Researcher: The target is Serralysin C, with this sequence: MSSIESLPTGGTWTHPENSPPTLRGTDQRERLEAKRGEPSVLIGGGGADQLVGRQGENIFKYEKSTDSLSDDPDTLLNFNPKEDEIDVSGVLKDNNISAINIQSGPPVEVGDVQLTHEFGVSTLNIKVNPEGPNFSVRVDGVHLLPQHINFFHSD

The starting minibinder is: MSKAEQIRYHYTQLVIKVIAILARLERKKRREGNLSPEEILKYFKLIEKQIKNFIKQVEEVLAQQ

In silico complex, binder last:
Amino acid sequence: MSSIESLPTGGTWTHPENSPPTLRGTDQRERLEAKRGEPSVLIGGGGADQLVGRQGENIFKYEKSTDSLSDDPDTLLNFNPKEDEIDVSGVLKDNNISAINIQSGPPVEVGDVQLTHEFGVSTLNIKVNPEGPNFSVRVDGVHLLPQHINFFHSD
Amino acid sequence: MSKAEQIRYHYTQLVIKVIAILARLERKKRREGNLSPEEILKYFKLIEKQIKNFIKQVEEVLAQQ
């Protein structure tokens, strides 16, 4: 199958007081690359983005379910299962989801979280609404496990 | 599904969630160095919430007719 097509590099860096350097995209399809050698937070925004990890601990953060939908999801590249995390706590909070069920089968009820790994790609799917597409993220080259994901909003 | 099977399912969910919280704590420690007692407490409060949810689920199963 063909290689992943490159998207325009984008995003705006900020340095929040109590967070690593943060790269925030727009609602367009963009490529966001983490900083090399230090922690980074990547927030793609809308549109199906490519979020690229680098050396350093990367947090791939999602604030709204519409930022990555199952019919056109983000793809995470160079995810490091020892250091990186996918933060979906904002998606769960935004949709008032207080209880989840982590499973391999297709989501049936709101709060069902499916993790699959096929042909070298992991897929995270979360049913966040009774109807419509799921929140979804694809992770290239990694067998994604629940420990790689932050479901819980602590603030 | 028997009461025992339902409780085992909820136990499995609890274990998965606690492991995820602890993994997040370890990643935060690597990123930022040693955490303050207040930051560590936040993670254990998240674990406490999962345990309370589990107990409630068990109580509901035990109350089935």

Modeller: All structures and binding effects here are computed predictions, not measurements.

Researcher: Binder A23 and R27, in helix 1, both touch target Q147, and R27 forms a salt bridge with target E85. How does a variant with A23L and R27D compare with the starting design?

Modeller: It is predicted to bind far worse, with no reliable placement on the target. Aspartate may repel E85, or leucine may crowd Q147; the pair cannot separate these effects.

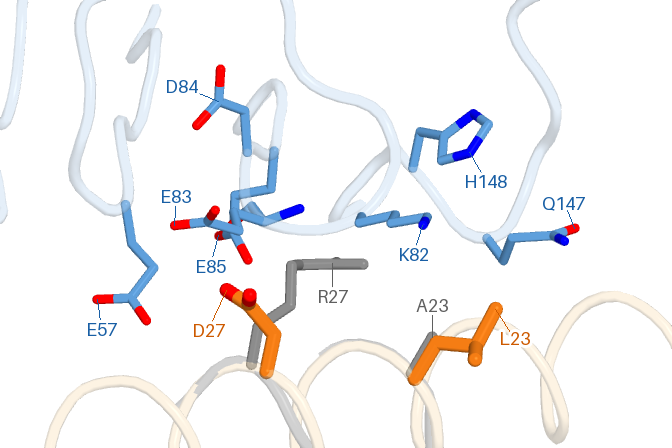
R27D and A23L overlaid on the earlier pose near target E85 and Q147, with old side chains gray, new ones orange and target residues blue. Dashes in these pictures mark polar contacts in a single prediction; a bond that most other predictions lack is treated as absent in the text.

Researcher: Binder Q13, in helix 1, lies against target N101 and hydrogen-bonds to the target's I102 backbone. True or false: Q13N boosts affinity.

Modeller: False; predicted affinity stays about level. Asparagine keeps both contacts and also packs against I102, so a shorter amide seems sufficient.

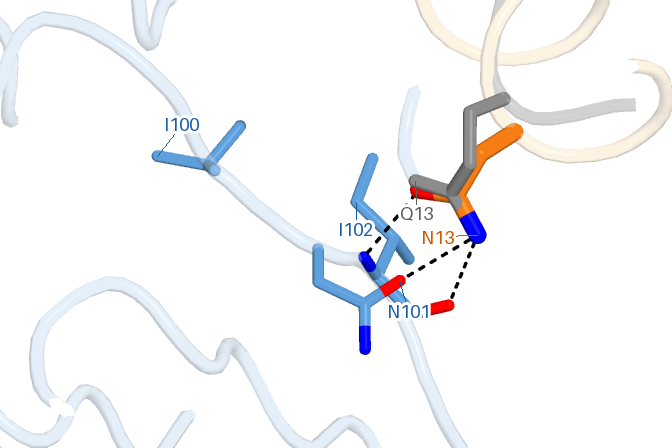
Q13N beside target I100, N101 and I102.

Researcher: Is I19K worth making? That helix 1 isoleucine only grazes target Q147.

Modeller: Not for binding; little change is expected. Lysine finds no lasting contact, suggesting a peripheral position.

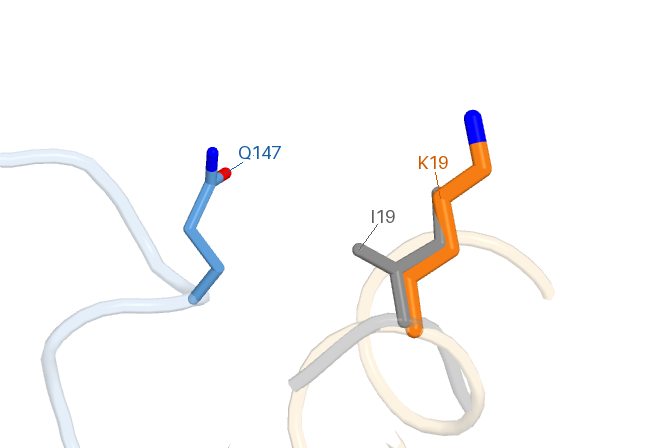
I19K beside target Q147.

Researcher: Q13M replaces the amide that bonds to target I102. Is this variant stronger or weaker?

Modeller: Much weaker, the prediction says, and no dependable complex emerges. Methionine lacks the amide shared by glutamine and asparagine, so that hydrogen bond probably matters.

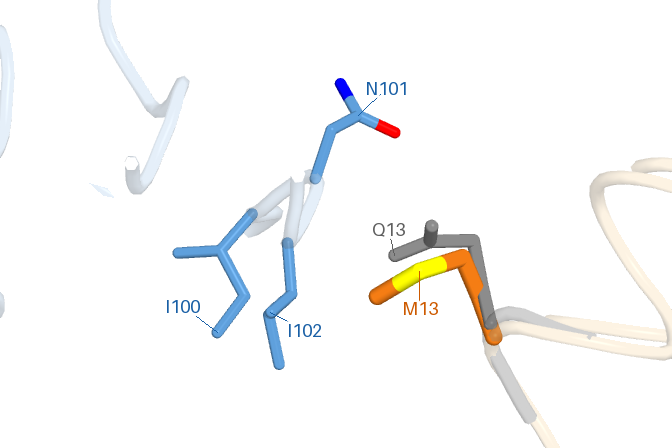
Q13M superimposed on the earlier pose, near target N101 and I102.

Researcher: Binder R24, in helix 1, hydrogen-bonds to target N150 and the F152 backbone, while N53 in helix 2 has no stable contact. Is R24E with N53I better or worse?

Modeller: Predicted binding is better, making this the best design so far. I53 packs against target A99. E24 still touches N150, but loses the hydrogen bonds and sits near negatively charged target E85. Binder R30 and R31 gain salt bridges to target E57 and E85 respectively, and binder Y43 meets target H153. These gains may outweigh the repulsion, though neither substitution can be credited alone.

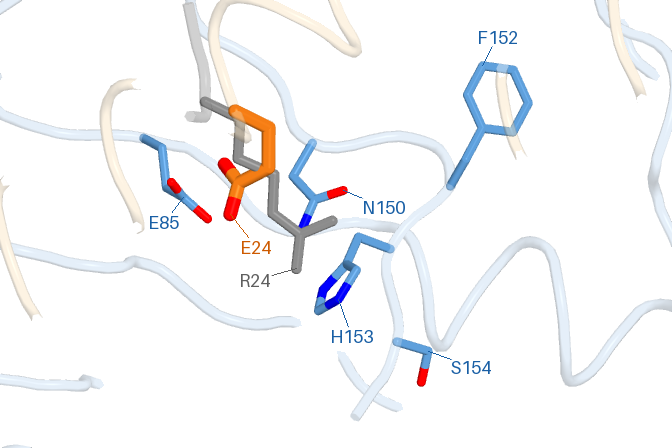
R24E near target E85, N150 and F152.

Researcher: In this new design, binder Q13 hydrogen-bonds to both target N101 and I102. True or false: Q13M raises affinity here.

Modeller: False; computed affinity drops sharply, again without a trustworthy pose. The amide appears important in both backgrounds.

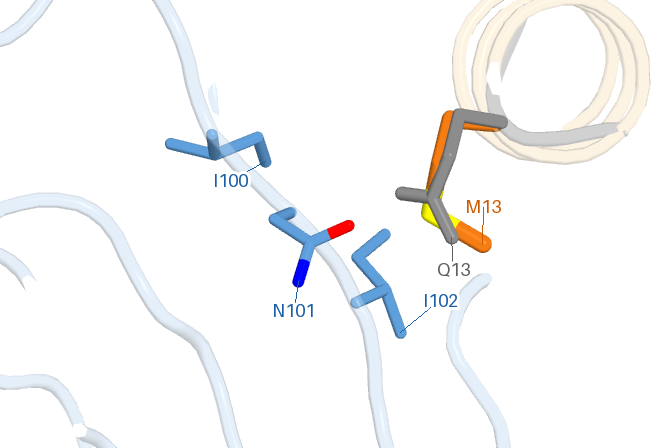
Q13M laid over the earlier pose, beside target N101 and I102.

Researcher: In helix 2, binder E39 has no steady contact and K49 just brushes target S98. Are E39R and K49I worthwhile together?

Modeller: Probably not; binding is predicted to fall steeply, and the binder's placement becomes uncertain. Such sparse contacts don't explain this, and either substitution could be responsible.

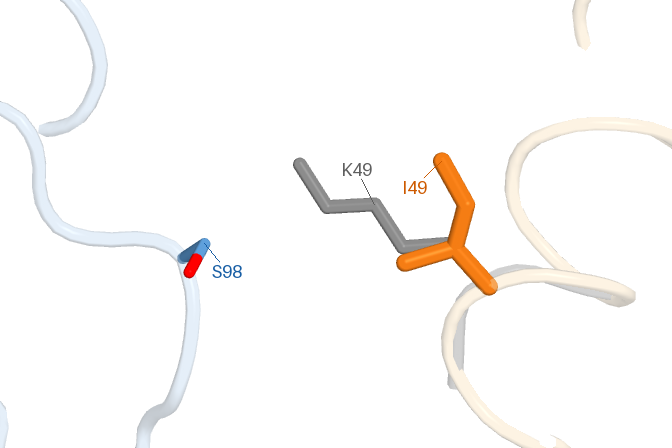
K49I overlaid on the earlier pose, near target S98.

Researcher: Q65N changes the binder's last residue, which makes no lasting target contact. Stronger or weaker?

Modeller: Neither; it is modelled about on par with the best design so far. Asparagine also stays clear of the target, which probably explains the tolerance.

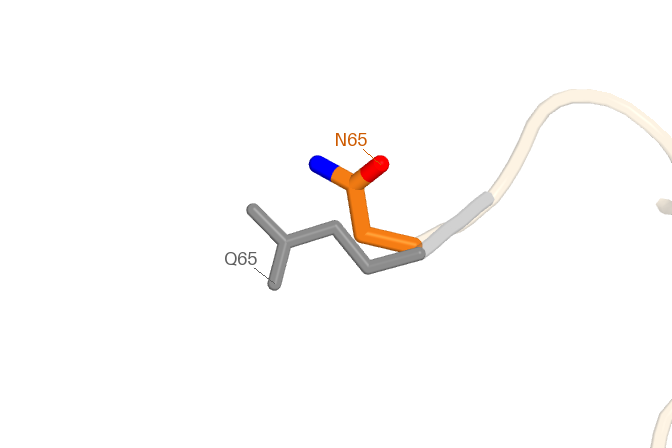
Q65N, with no target residue near enough to draw.

Researcher: Binder R31, in helix 1, rests against target E57 and I59 and pairs with E85. Tell me whether R31L is better or worse.

Modeller: Far worse in the prediction, with no convincing bound arrangement. Leucine can pack but cannot form a salt bridge, so this acidic patch probably needs the positive charge.

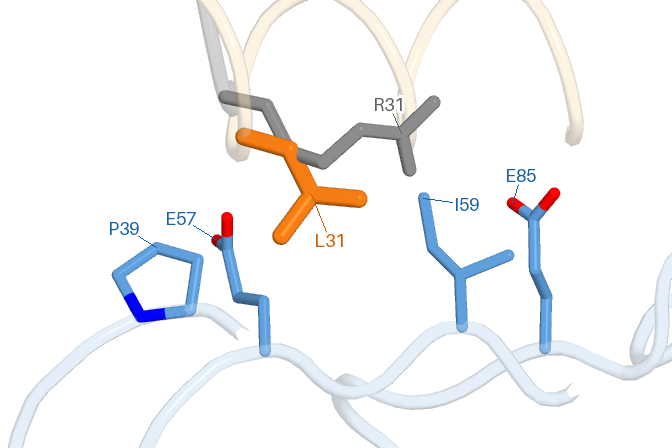
R31L superimposed on the earlier pose, near target E57, I59 and E85.

Researcher: Binder K17, in helix 1, packs against target I100 and F152 and hydrogen-bonds to the I100 backbone. True or false: K17P improves affinity.

Modeller: False; predicted affinity falls greatly, and no pose is reliable. Proline lacks the backbone NH a helix needs, so it likely distorts the main binding helix.

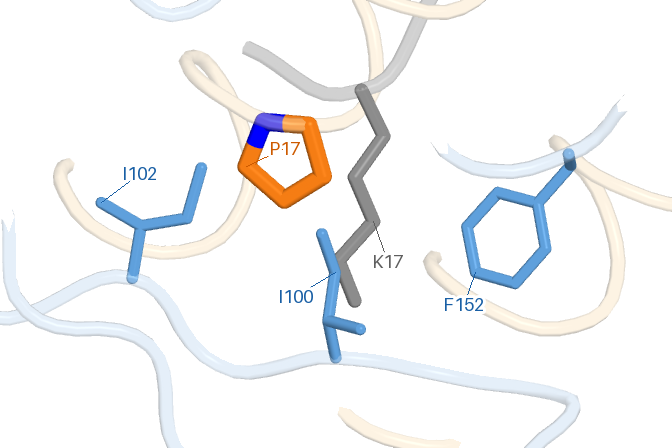
K17P near target I100, I102 and F152.

Researcher: Binder Y9, early in helix 1, packs against and hydrogen-bonds to target N101. Is Y9W worth it?

Modeller: Not for binding, which is expected to stay about the same. Tryptophan only skims target N101, I102 and Q103, so the tyrosine's hydrogen bond seems dispensable.

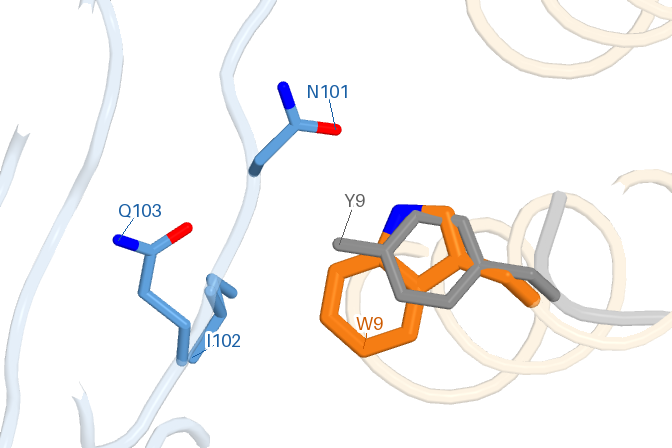
Y9W beside target N101, I102 and Q103.

Researcher: And E39V, at that helix 2 position without a steady contact: stronger or weaker?

Modeller: Weaker, by prediction. Valine makes no stable contact either, and binder Y43 loses its packing against target H153. The effect may be indirect, since valine suits helices less well than glutamate.

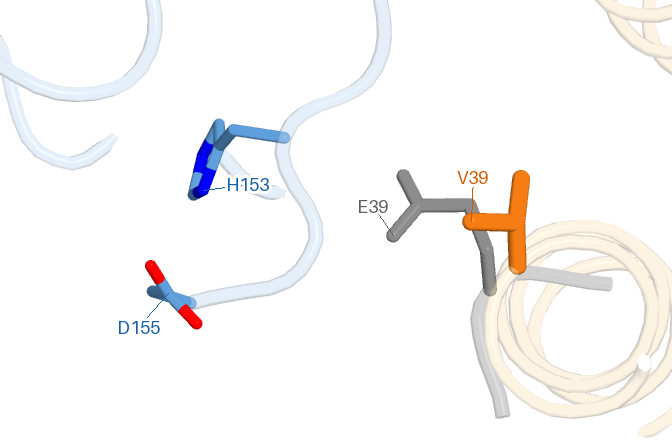
E39V near target H153 and D155.

Researcher: Y9H puts a smaller ring where tyrosine meets target N101. Better or worse?

Modeller: Predicted binding is worse. Histidine keeps the hydrogen bond but not the packing, and binder L46 loses contact with target H153. Ring size may matter, although tryptophan was tolerated with little contact, so the explanation is incomplete.

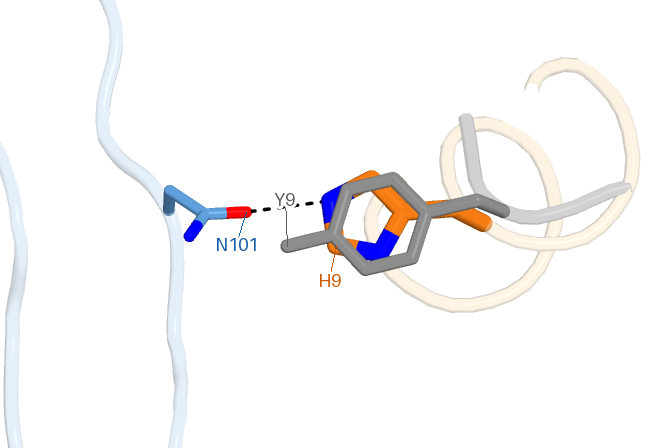
Y9H beside target N101.

Researcher: True or false: A23S, where alanine sits against target Q147, boosts affinity.

Modeller: False; computed affinity is roughly unchanged. Serine keeps that contact, presumably because it is nearly as small.

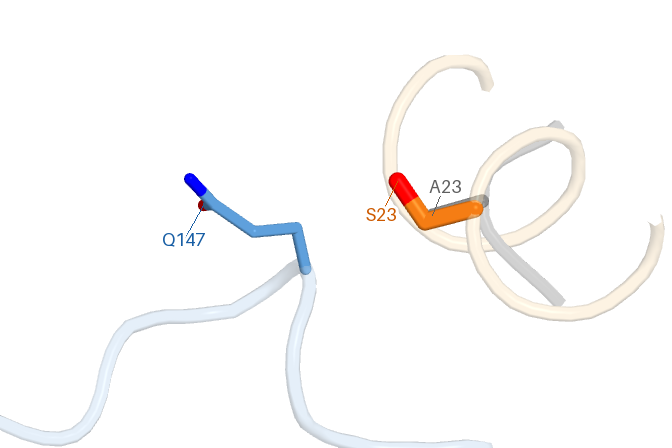
A23S beside target Q147.

Researcher: What about K17L, replacing the lysine that touches target I100 and F152? Worth it?

Modeller: Probably, yes. A gain is predicted, and this becomes the best design so far. Leucine gives up the hydrogen bond and packs against target I100 and I102. Binder K42, Y43 and L46 now meet target S154, while Y43 leaves H153. Unlike proline, leucine favors helices, and it likely suits these nonpolar neighbors better than lysine.

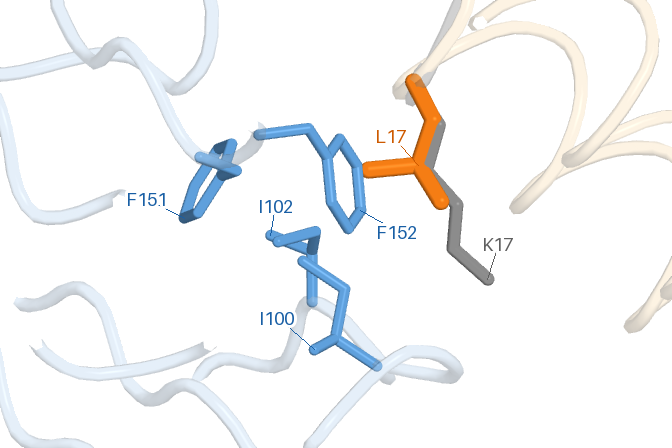
K17L among target I100, I102, F151 and F152.

Researcher: Binder E24 touches target N150 and lies close to the like charge of target E85. Is E24L stronger or weaker?

Modeller: Stronger, the prediction says, so it is carried forward. Leucine keeps the N150 packing and removes the charge, plausibly relieving repulsion. Binder A20 shifts from target F151 to F152, and binder K49 hydrogen-bonds to the target's H153 backbone. Binder I16 and K42 lose their contacts with target I102 and S154 respectively.

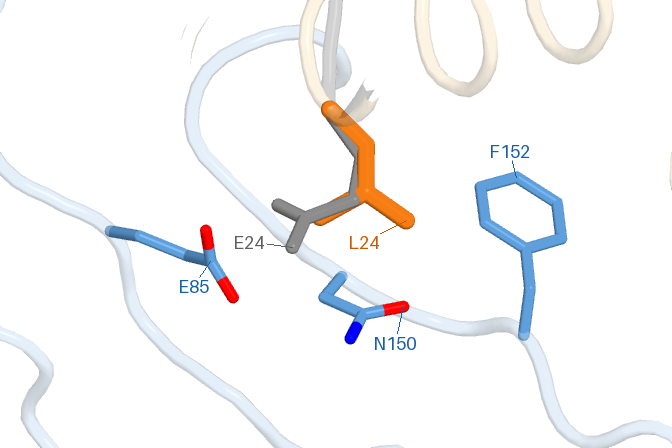
E24L near target E85, N150 and F152.

Researcher: Which design is best overall?

Modeller: The one with K17L, R24L and N53I relative to the start. It has a confidently modelled interface and far better predicted binding: MSKAEQIRYHYTQLVILVIAILALLERKKRREGNLSPEEILKYFKLIEKQIKIFIKQVEEVLAQQ

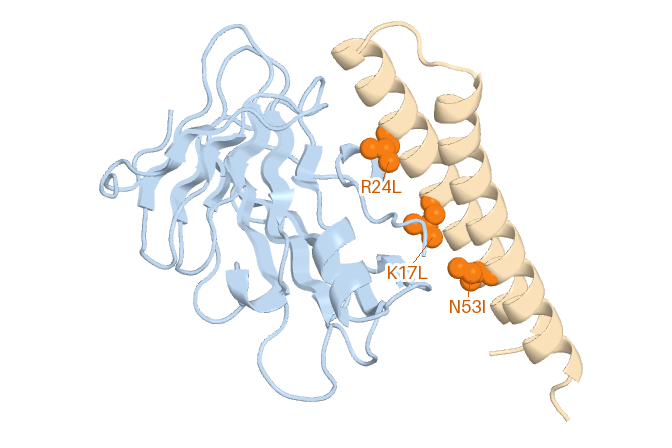
The final complex, with the target pale blue, the binder pale orange and side chains differing from the start as orange spheres.

Researcher: What does this target want from a binder?

Modeller: The predictions favor a helix with polar anchors on either side of a nonpolar middle. One anchor is an amide at binder position 13, bonding to the target's I102 backbone, with a large aromatic nearby at 9. The other is arginine at 27 and 31, facing target E85, though only 31 was changed alone.

Between them, leucine is favored at 17, against target I100, I102 and F152, and at 24, against N150. Binder A20, I21 and L46 also cover F152, and a small residue fits at 23. Helix 2 adds I53 against target S98 and A99, and K49 bonding to H153.

The predictions argue against methionine at 13, proline at 17, histidine at 9, valine at 39 and leucine at 31, and probably against acidic side chains near target E85.